# Shaping a minibinder against glutathione peroxidase

The surface this minibinder covers on vertebrate glutathione peroxidase is made almost entirely of loops, with leucine, tryptophan and methionine side chains set among polar and charged groups. The 63-residue binder lays its second and third helices across them. All structures and binding outcomes here are computed predictions, and none comes from an experiment.

Target sequence: MGWGCRWGRALLCGAAAVRGAARRMCAQADEWRSATSIYDFHARDIDGRDVSLEQGFVCIITNVASKCGKTAVNYTQLVDLHARYAEKGLRILAFPCNQFGKQEPGDDAQIKAFAEGYGVKFDMFSKIEVNGDGAHPLWKWLKEQPKGRGTLGNAIKWNFTKFLINREGQVVKRYSPMEDPYVIEKDLPAYL

Starting binder: DEFERQLQALREAGRRGDFARMYDIPLEIISRLMNDPSLSEAQALAQYEEMLALYHRYKRENQ

Folding the sequences together gives this model.
């Protein structure tokens, strides 16, 4: 499609890229309610690349922070779970978020370096919001799933809220911030 | 202790129907539970569950 649309000409698919960006923004903002699985979403990884979520894995999706009193235990246990279960089909998708106590103030480069200090090998994403109108569409969708609803209202309440996702991309359980990652391990065999 | 003071504040907010405090106090409790190094996971979960039971009781009573 080689017409001289100024939008798309500068990119691989110039006009399509501009329209694709607009469609993606509108689709994510408005169409998240119609999504049927996590595989209908993409997110920006911590290196700034727009990526689709991997199909066929059991996933733990969690919001993370570097300055919470529970940071060390959560990162340590998530790293250990990933090391032991990645070959069995576990993936961990960690989304930095500064909405709780301002406990994730760094930029993505600083957050990435912090996570590398724990030996993180799982998937780190660009910092996002998880509550409110500006929340990432995936997180809006997670909270509305029958098994993603909270017990103190659906909003995320603190750092290290966790969702367990089956291989079909469906939410099967939500864990409170007070539940350390090894609590999830008890449930993993049923889904792996 | 501080958790008991927070629970008492939640009871008082619930009895008065003070919905702003009923929402704020649980967040204050969660913040403390997530950042108090003296609490084990079991202790934090127990306090969280106690707070939840109280919150839901007053939520029903104030409907």
């Amino acid at each position: 499609m080689g017409w001289g649309c100024r939008w798309g000409r500068a990119l691989l698919c110039g006009a399509a890229a501009v329209r694709g960006a607009a469609r993606r923004m509108c689709a994510q903002a408005d169409e998240w309610r119609s999504a049927t699985s996590i595989y209908d979403f993409h997110a920006r990884d911590i290196d700034g690349r727009d990526v689709s979520l991997e199909q066929g894995f059991v996933c733990i999706i969690t919001n993370v922070a570097s300055k919470c009193g529970k940071t060390a235990v959560n990162y340590t246990q998530l790293v250990d779970l990933h090391a032991r279960y990645a070959e069995k089909g576990l993936r961990i998708l960690a989304f930095p978020c500064n909405q709780f106590g301002k406990q994730e103030p760094g930029d993505d480069a600083q957050i990435k370096a912090f996570a590398e200090g724990y030996g993180v090998k799982f998937d780190m994403f660009s910092k996002i919001e998880v509550n409110g109108d500006g929340a990432h569409p995936l997180w809006k969708w997670l909270k509305e799933q029958p098994k993603g609803r909270g017990t103190l209202g659906n909003a995320i309440k603190w750092n290290f809220t966790k969702f367990l996702i089956n291989r079909e991309g469906q939410v099967v359980k939500r864990y409170s911030p007070m539940e350390d990652p090894y609590v999830i391990e008890k449930d993993l065999p049923a889904y792996l | 202790d501080e958790f008991e003071r927070q629970l008492q504040a939640l009871r008082e907010a619930g009895r008065r129907g003070d919905f702003a405090r009923m929402y704020d106090i649980p967040l204050e409790i969660i913040s403390r539970l997530m950042n108090d190094p003296s609490l084990s996971e079991a202790q934090a979960l127990a306090q969280y569950e106690e707070m939840l039971a109280l919150y839901h009781r007053y939520k029903r009573e104030n409907q």

On helix 2, binder I30 meets target K157, W158 and M178, while binder M34 reaches toward target C68 and K70. Helix 3 runs past target D180, M178 and L152. Each trial makes one substitution in the baseline, the best binder so far.

## M to L at position 51

Can leucine stand in for this helix 3 methionine?

The substitution is predicted to weaken binding sharply. Binder M51 touches target L152, whereas the variant cannot be placed reliably on the target. Both side chains are hydrophobic, so leucine's branched shape may be the difficulty.

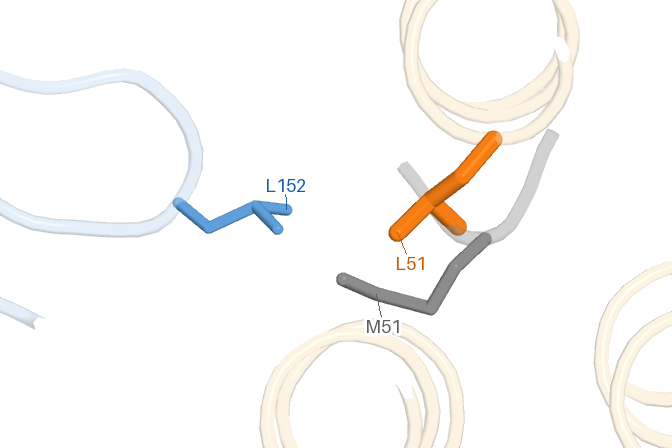
M to L at position 51 beside target L152, with the old side chain gray, the new one orange and target residues blue. Throughout, dashed lines are the polar contacts of just the one model drawn; the text goes by what most predictions agree on, which may be fewer bonds.

## M to F at position 34

What does an aromatic ring do here on helix 2?

It underperforms badly in silico. Binder M34 nestles among target C68, K70, W158, P177 and M178, and shares a backbone hydrogen bond with K70. No dependable complex emerges with phenylalanine, perhaps because a rigid ring cannot follow the same contours.

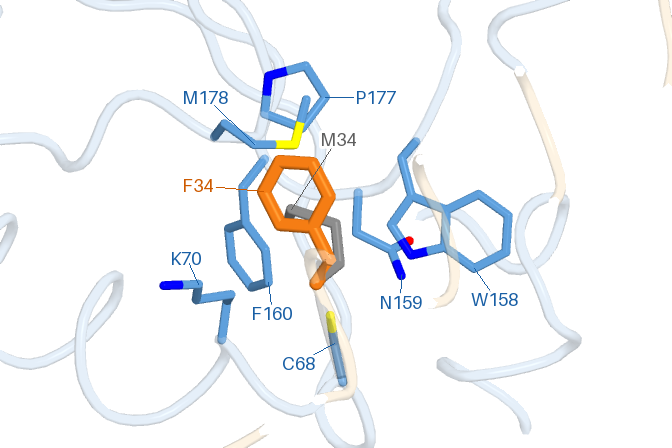
M to F at position 34, overlaid on the earlier pose near target C68, K70 and W158.

## I to W at position 30

How does a larger hydrophobic side chain fare on helix 2?

Predicted binding is much weaker. Binder I30 rests against target K157, W158 and M178, and the variant has no convincing bound arrangement. Tryptophan probably needs more room than these neighbors leave.

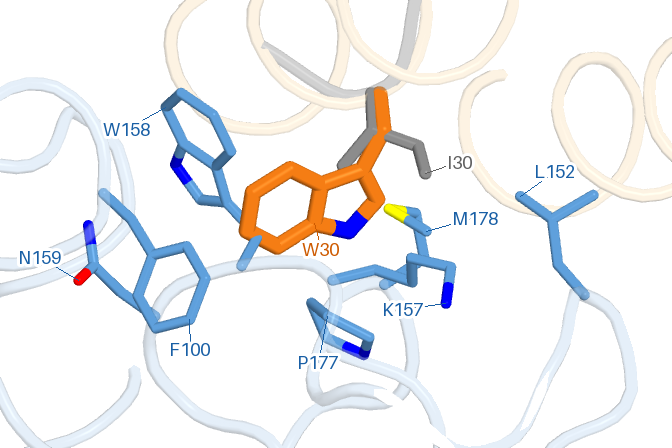
I to W at position 30, overlaid on the earlier pose near target K157, W158 and M178.

## M to E at position 34

Does a negative charge suit a position near target K70?

Glutamate is predicted to weaken binding greatly. The binder's placement becomes uncertain. Binder M34 has largely nonpolar surroundings, including target W158, P177 and M178, so burying a charge there likely costs more than the lysine could repay.

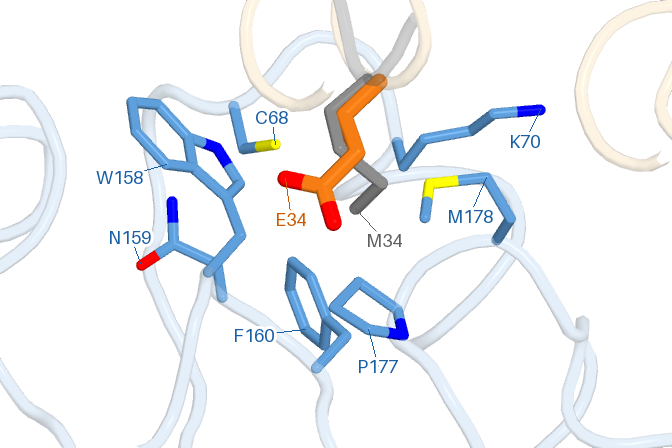
M to E at position 34, overlaid on the earlier pose near target K70, W158 and P177.

## Y to F at position 48

What happens when this helix 3 ring loses its hydroxyl?

Predicted binding is essentially unchanged, and the baseline keeps tyrosine. Binder F48 preserves the contacts with target S176 and M178 and adds L152, while binder L52 reaches target T151. The hydroxyl appears dispensable here.

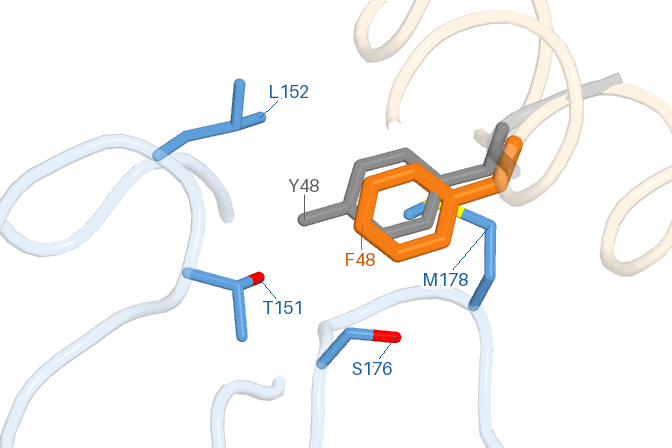
Y to F at position 48, with target T151, L152, S176 and M178.

## E to F at position 41

Does replacing an acid on helix 3 with a ring matter?

The variant performs about the same in silico and is set aside. Binder E41 lies against target D180, a like charge. Phenylalanine removes that pairing and touches target E179 and D180, but a nonpolar ring may offer these acids little in return.

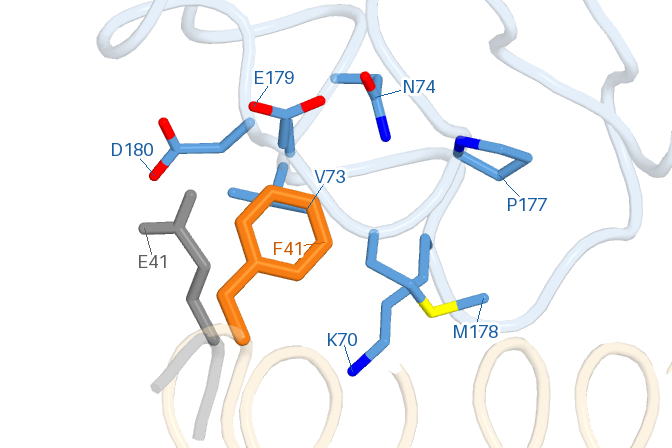
E to F at position 41, with target K70, E179 and D180.

## L to Y at position 33

Can tyrosine take this leucine's place on helix 2?

It falls far behind in silico. Binder L33 leans on target M178, and with tyrosine the binding geometry is unresolved. A longer, polar-tipped ring may crowd this hydrophobic contact.

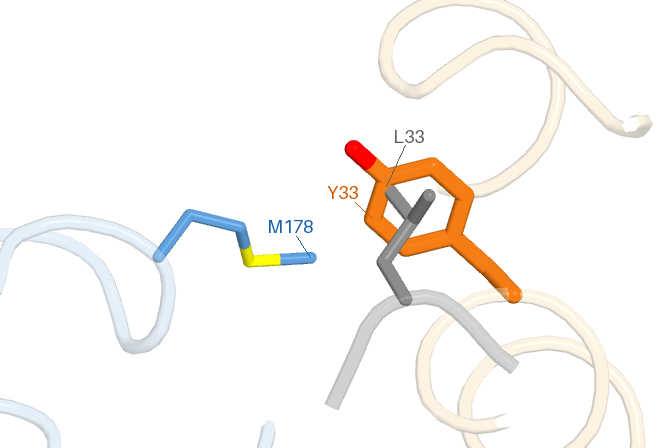
L to Y at position 33 beside target M178.

## L to R at position 52

How is a positive charge received here on helix 3?

Predicted binding holds level, so leucine stays. Arginine still touches target L152, plausibly through its hydrocarbon stem. Elsewhere, binder M34 gains target F160, and target L152 exchanges a contact with binder P26 for one with binder Y48.

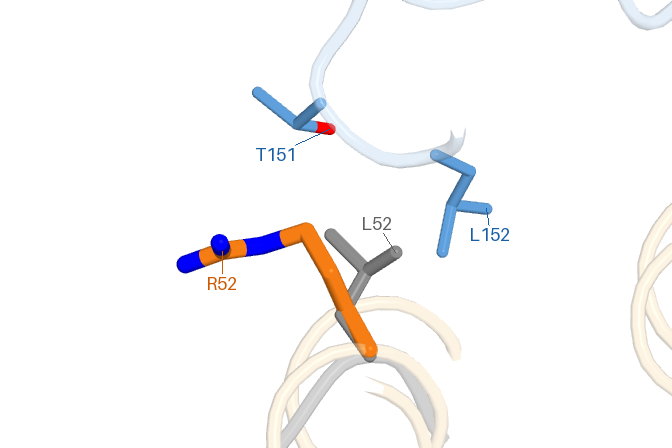
L to R at position 52, with target T151 and L152.

## L to W at position 27

What follows from enlarging this helix 2 side chain?

The substitution is predicted to weaken binding severely. Binder L27 lies along target K157, but the variant finds no well-defined position. Although tryptophan can stack against lysine, its bulk may not fit here.

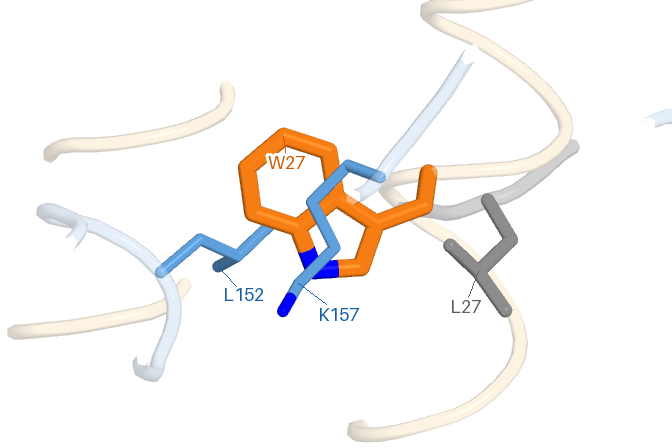
L to W at position 27, overlaid on the earlier pose near target L152 and K157.

## P to A at position 26

What does exchanging proline for alanine do within helix 2?

It is predicted to strengthen binding greatly, and the variant becomes the baseline. Alanine keeps proline's contact with target L152, and binder Y23 now meets target K157. Proline lacks the amide hydrogen used in helical hydrogen bonding, so alanine probably allows a more regular helix.

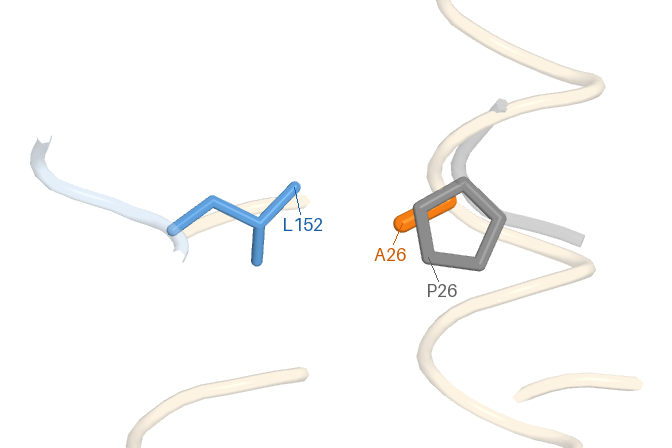
P to A at position 26 beside target L152.

## L to P at position 27

How does proline fare one position along?

It underperforms the new baseline by a wide margin in silico. Binder L27 contacts target K157, whereas proline only grazes target L152 and the binder sits differently. Lost packing and a distorted helix could both contribute.

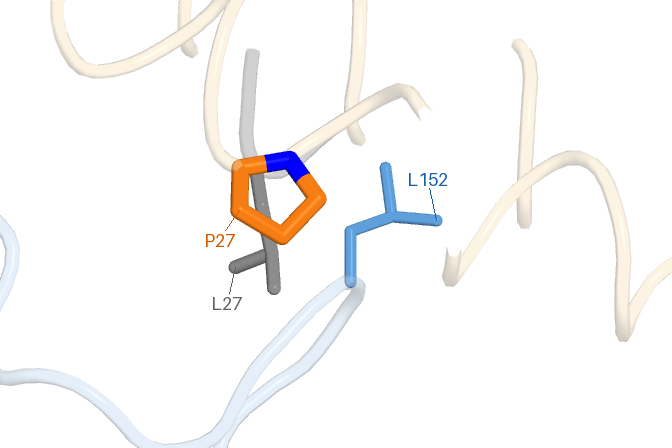
L to P at position 27 near target L152, with the old binder overlaid on the new pose.

## S to A at position 31

Does removing a hydroxyl from helix 2 make a difference?

Alanine outperforms serine in silico and is carried forward. Both touch target W158, and binder Y48 gains a hydrogen bond to target T151. Alanine favors helices and is nonpolar, either of which may help beside the tryptophan ring.

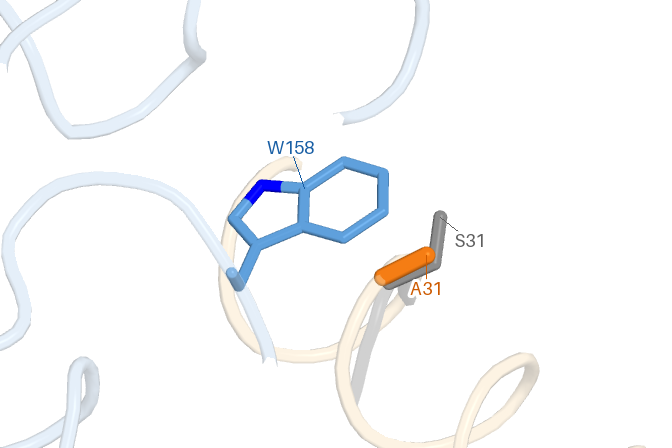
S to A at position 31 beside target W158.

## L to I at position 33

What if leucine gives way to its isomer?

Predicted binding hardly moves, and the baseline retains leucine. Isoleucine still meets target M178, though binder A26, M34 and Y48 lose contact with target L152, F160 and S176, respectively. Taken with the tyrosine trial, this suggests a preference for medium-sized aliphatic side chains.

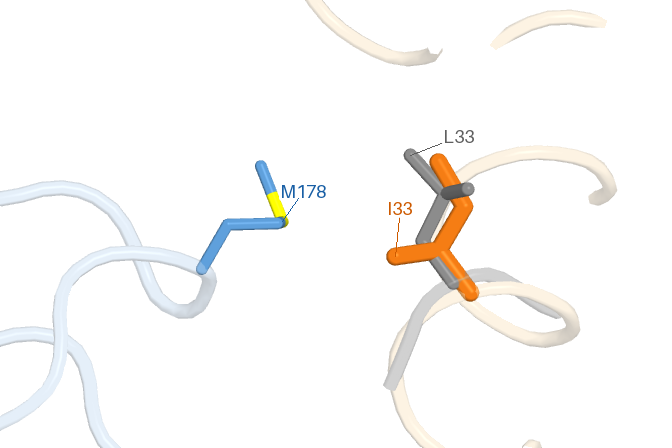
L to I at position 33 beside target M178.

## Y to V at position 48

Can a small hydrophobic residue do this ring's job?

Valine is predicted to weaken binding drastically. Binder Y48 contacts target S176 and M178 and hydrogen-bonds to T151, while the variant yields no trustworthy complex. Since phenylalanine is tolerated in an earlier baseline, the missing ring is the likelier cause than the missing hydroxyl.

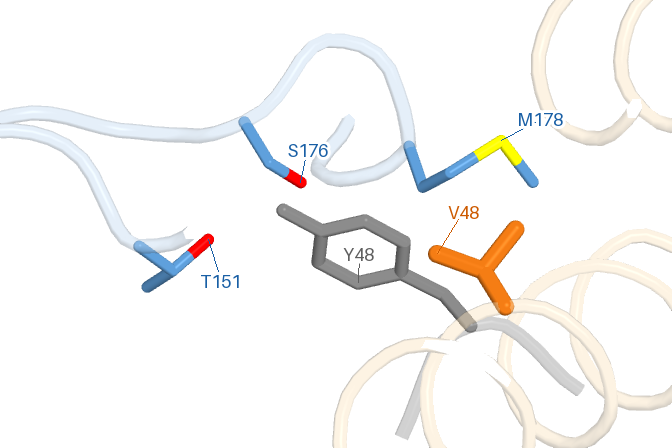
Y to V at position 48, with target T151, S176 and M178.

## I to W at position 30, alongside A26 and A31

Does tryptophan behave differently with these alanines in helix 2?

It again underperforms heavily in silico. Binder I30 here touches target K157 and W158, and replacing it leaves the docking uncertain. The same result in two backgrounds supports a limit on size.

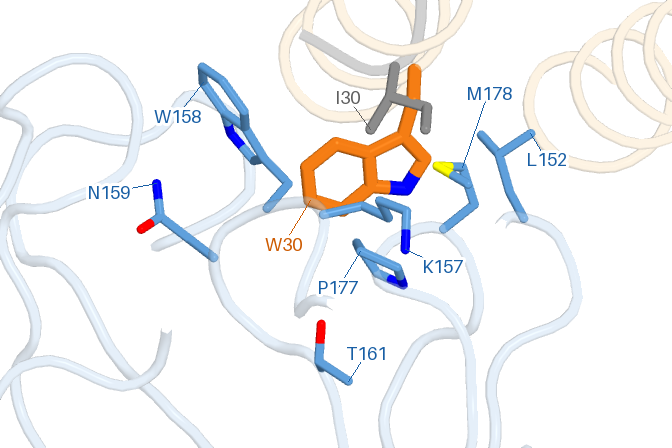
I to W at position 30, overlaid on the earlier pose near target K157, W158 and N159.

## L to W at position 52

How does a broad ring compare with leucine here?

Predicted binding drops steeply. Tryptophan keeps target L152 and reaches K157, while binder Y48 and H56 gain target P177 and L152, respectively. However, binder Y23 and L27 lose target K157, and binder A26 loses target L152. The ring seems to make its contacts at the expense of helix 2.

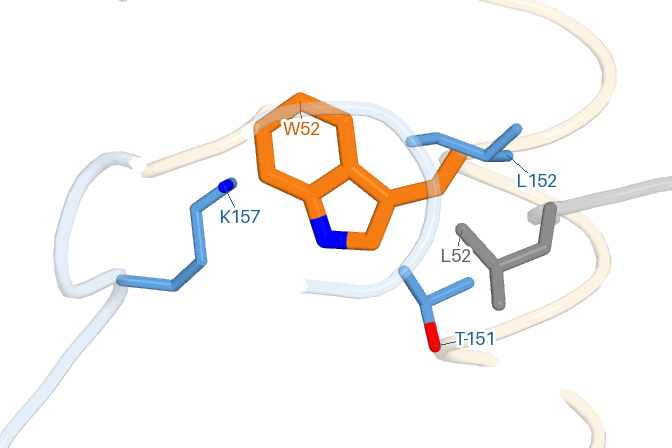
L to W at position 52, with target T151, L152 and K157.

## E to S at position 41

What does a small polar side chain do in place of the acid?

Serine is predicted to strengthen binding and joins the baseline. Binder E41 hydrogen-bonds to the backbone of target D180 but brings like charges together, whereas neutral serine hydrogen-bonds to target K70 and D180. Binder M34 gains a backbone hydrogen bond with target G69 and loses F160, and binder Y48 loses its bond to target T151. Phenylalanine also removes the charge, without benefit in an earlier baseline, so serine's size or hydrogen bonding probably matters.

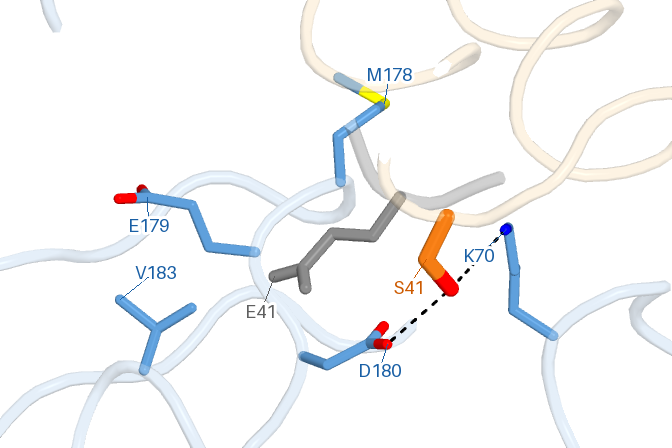
E to S at position 41, with target K70, E179 and D180.

## M to F at position 34, alongside A26, A31 and S41

How does phenylalanine fare in this baseline?

It underperforms markedly in silico. The ring keeps methionine's packing partners and adds target N159 and F160, but the backbone hydrogen bonds with target G69 and K70 disappear. Its bulk may push the binder's backbone away from that loop.

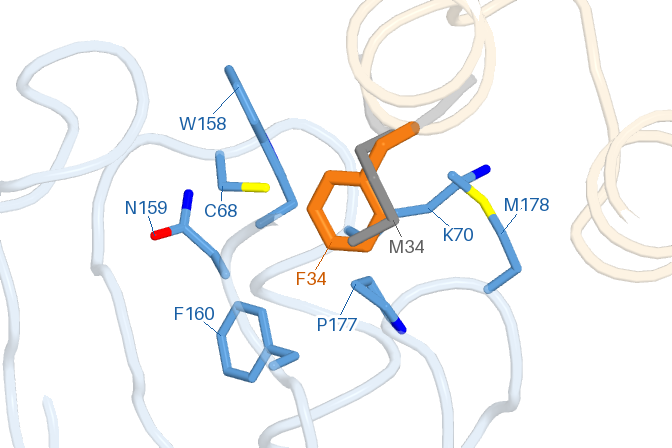
M to F at position 34, with target C68, K70, W158, N159 and F160.

## What this target wants from a binder

The best design combines P to A at position 26, S to A at position 31 and E to S at position 41, and it far outperforms the start in silico.

Final binder: DEFERQLQALREAGRRGDFARMYDIALEIIARLMNDPSLSSAQALAQYEEMLALYHRYKRENQ

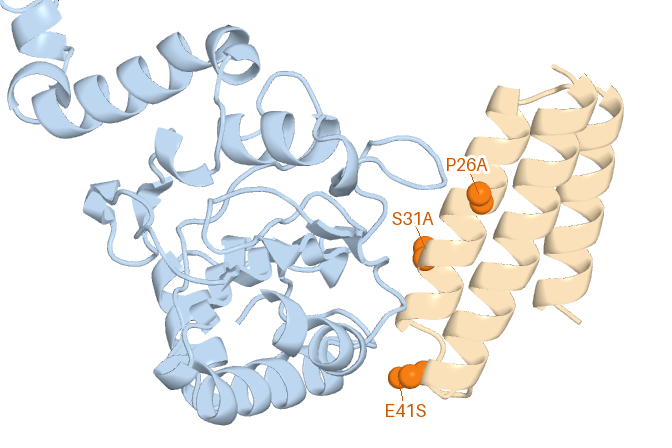
The final complex, with the target pale blue, the binder pale orange and side chains that differ from the start as orange spheres.

On helix 2, the predictions favor closely fitted nonpolar side chains: binder L27 and I30 against target K157, alanine at 26 and 31 beside target L152 and W158, and leucine or isoleucine at 33 against target M178. At 34 they favor flexible methionine, which combines packing with backbone hydrogen bonds to target G69 and K70.

On helix 3, they favor serine at 41 near target K70 and D180, an aromatic ring at 48, and leucine or arginine at 52. Methionine is preferred to leucine at 51, although it makes no direct contact in the final complex.

They argue against proline at 26 or 27, large rings at 27, 30, 33, 34 or 52, a negative charge at 34, and shrinking 48 to valine. Extra contacts are no guarantee of stronger predicted binding, especially when they displace existing packing or backbone hydrogen bonds.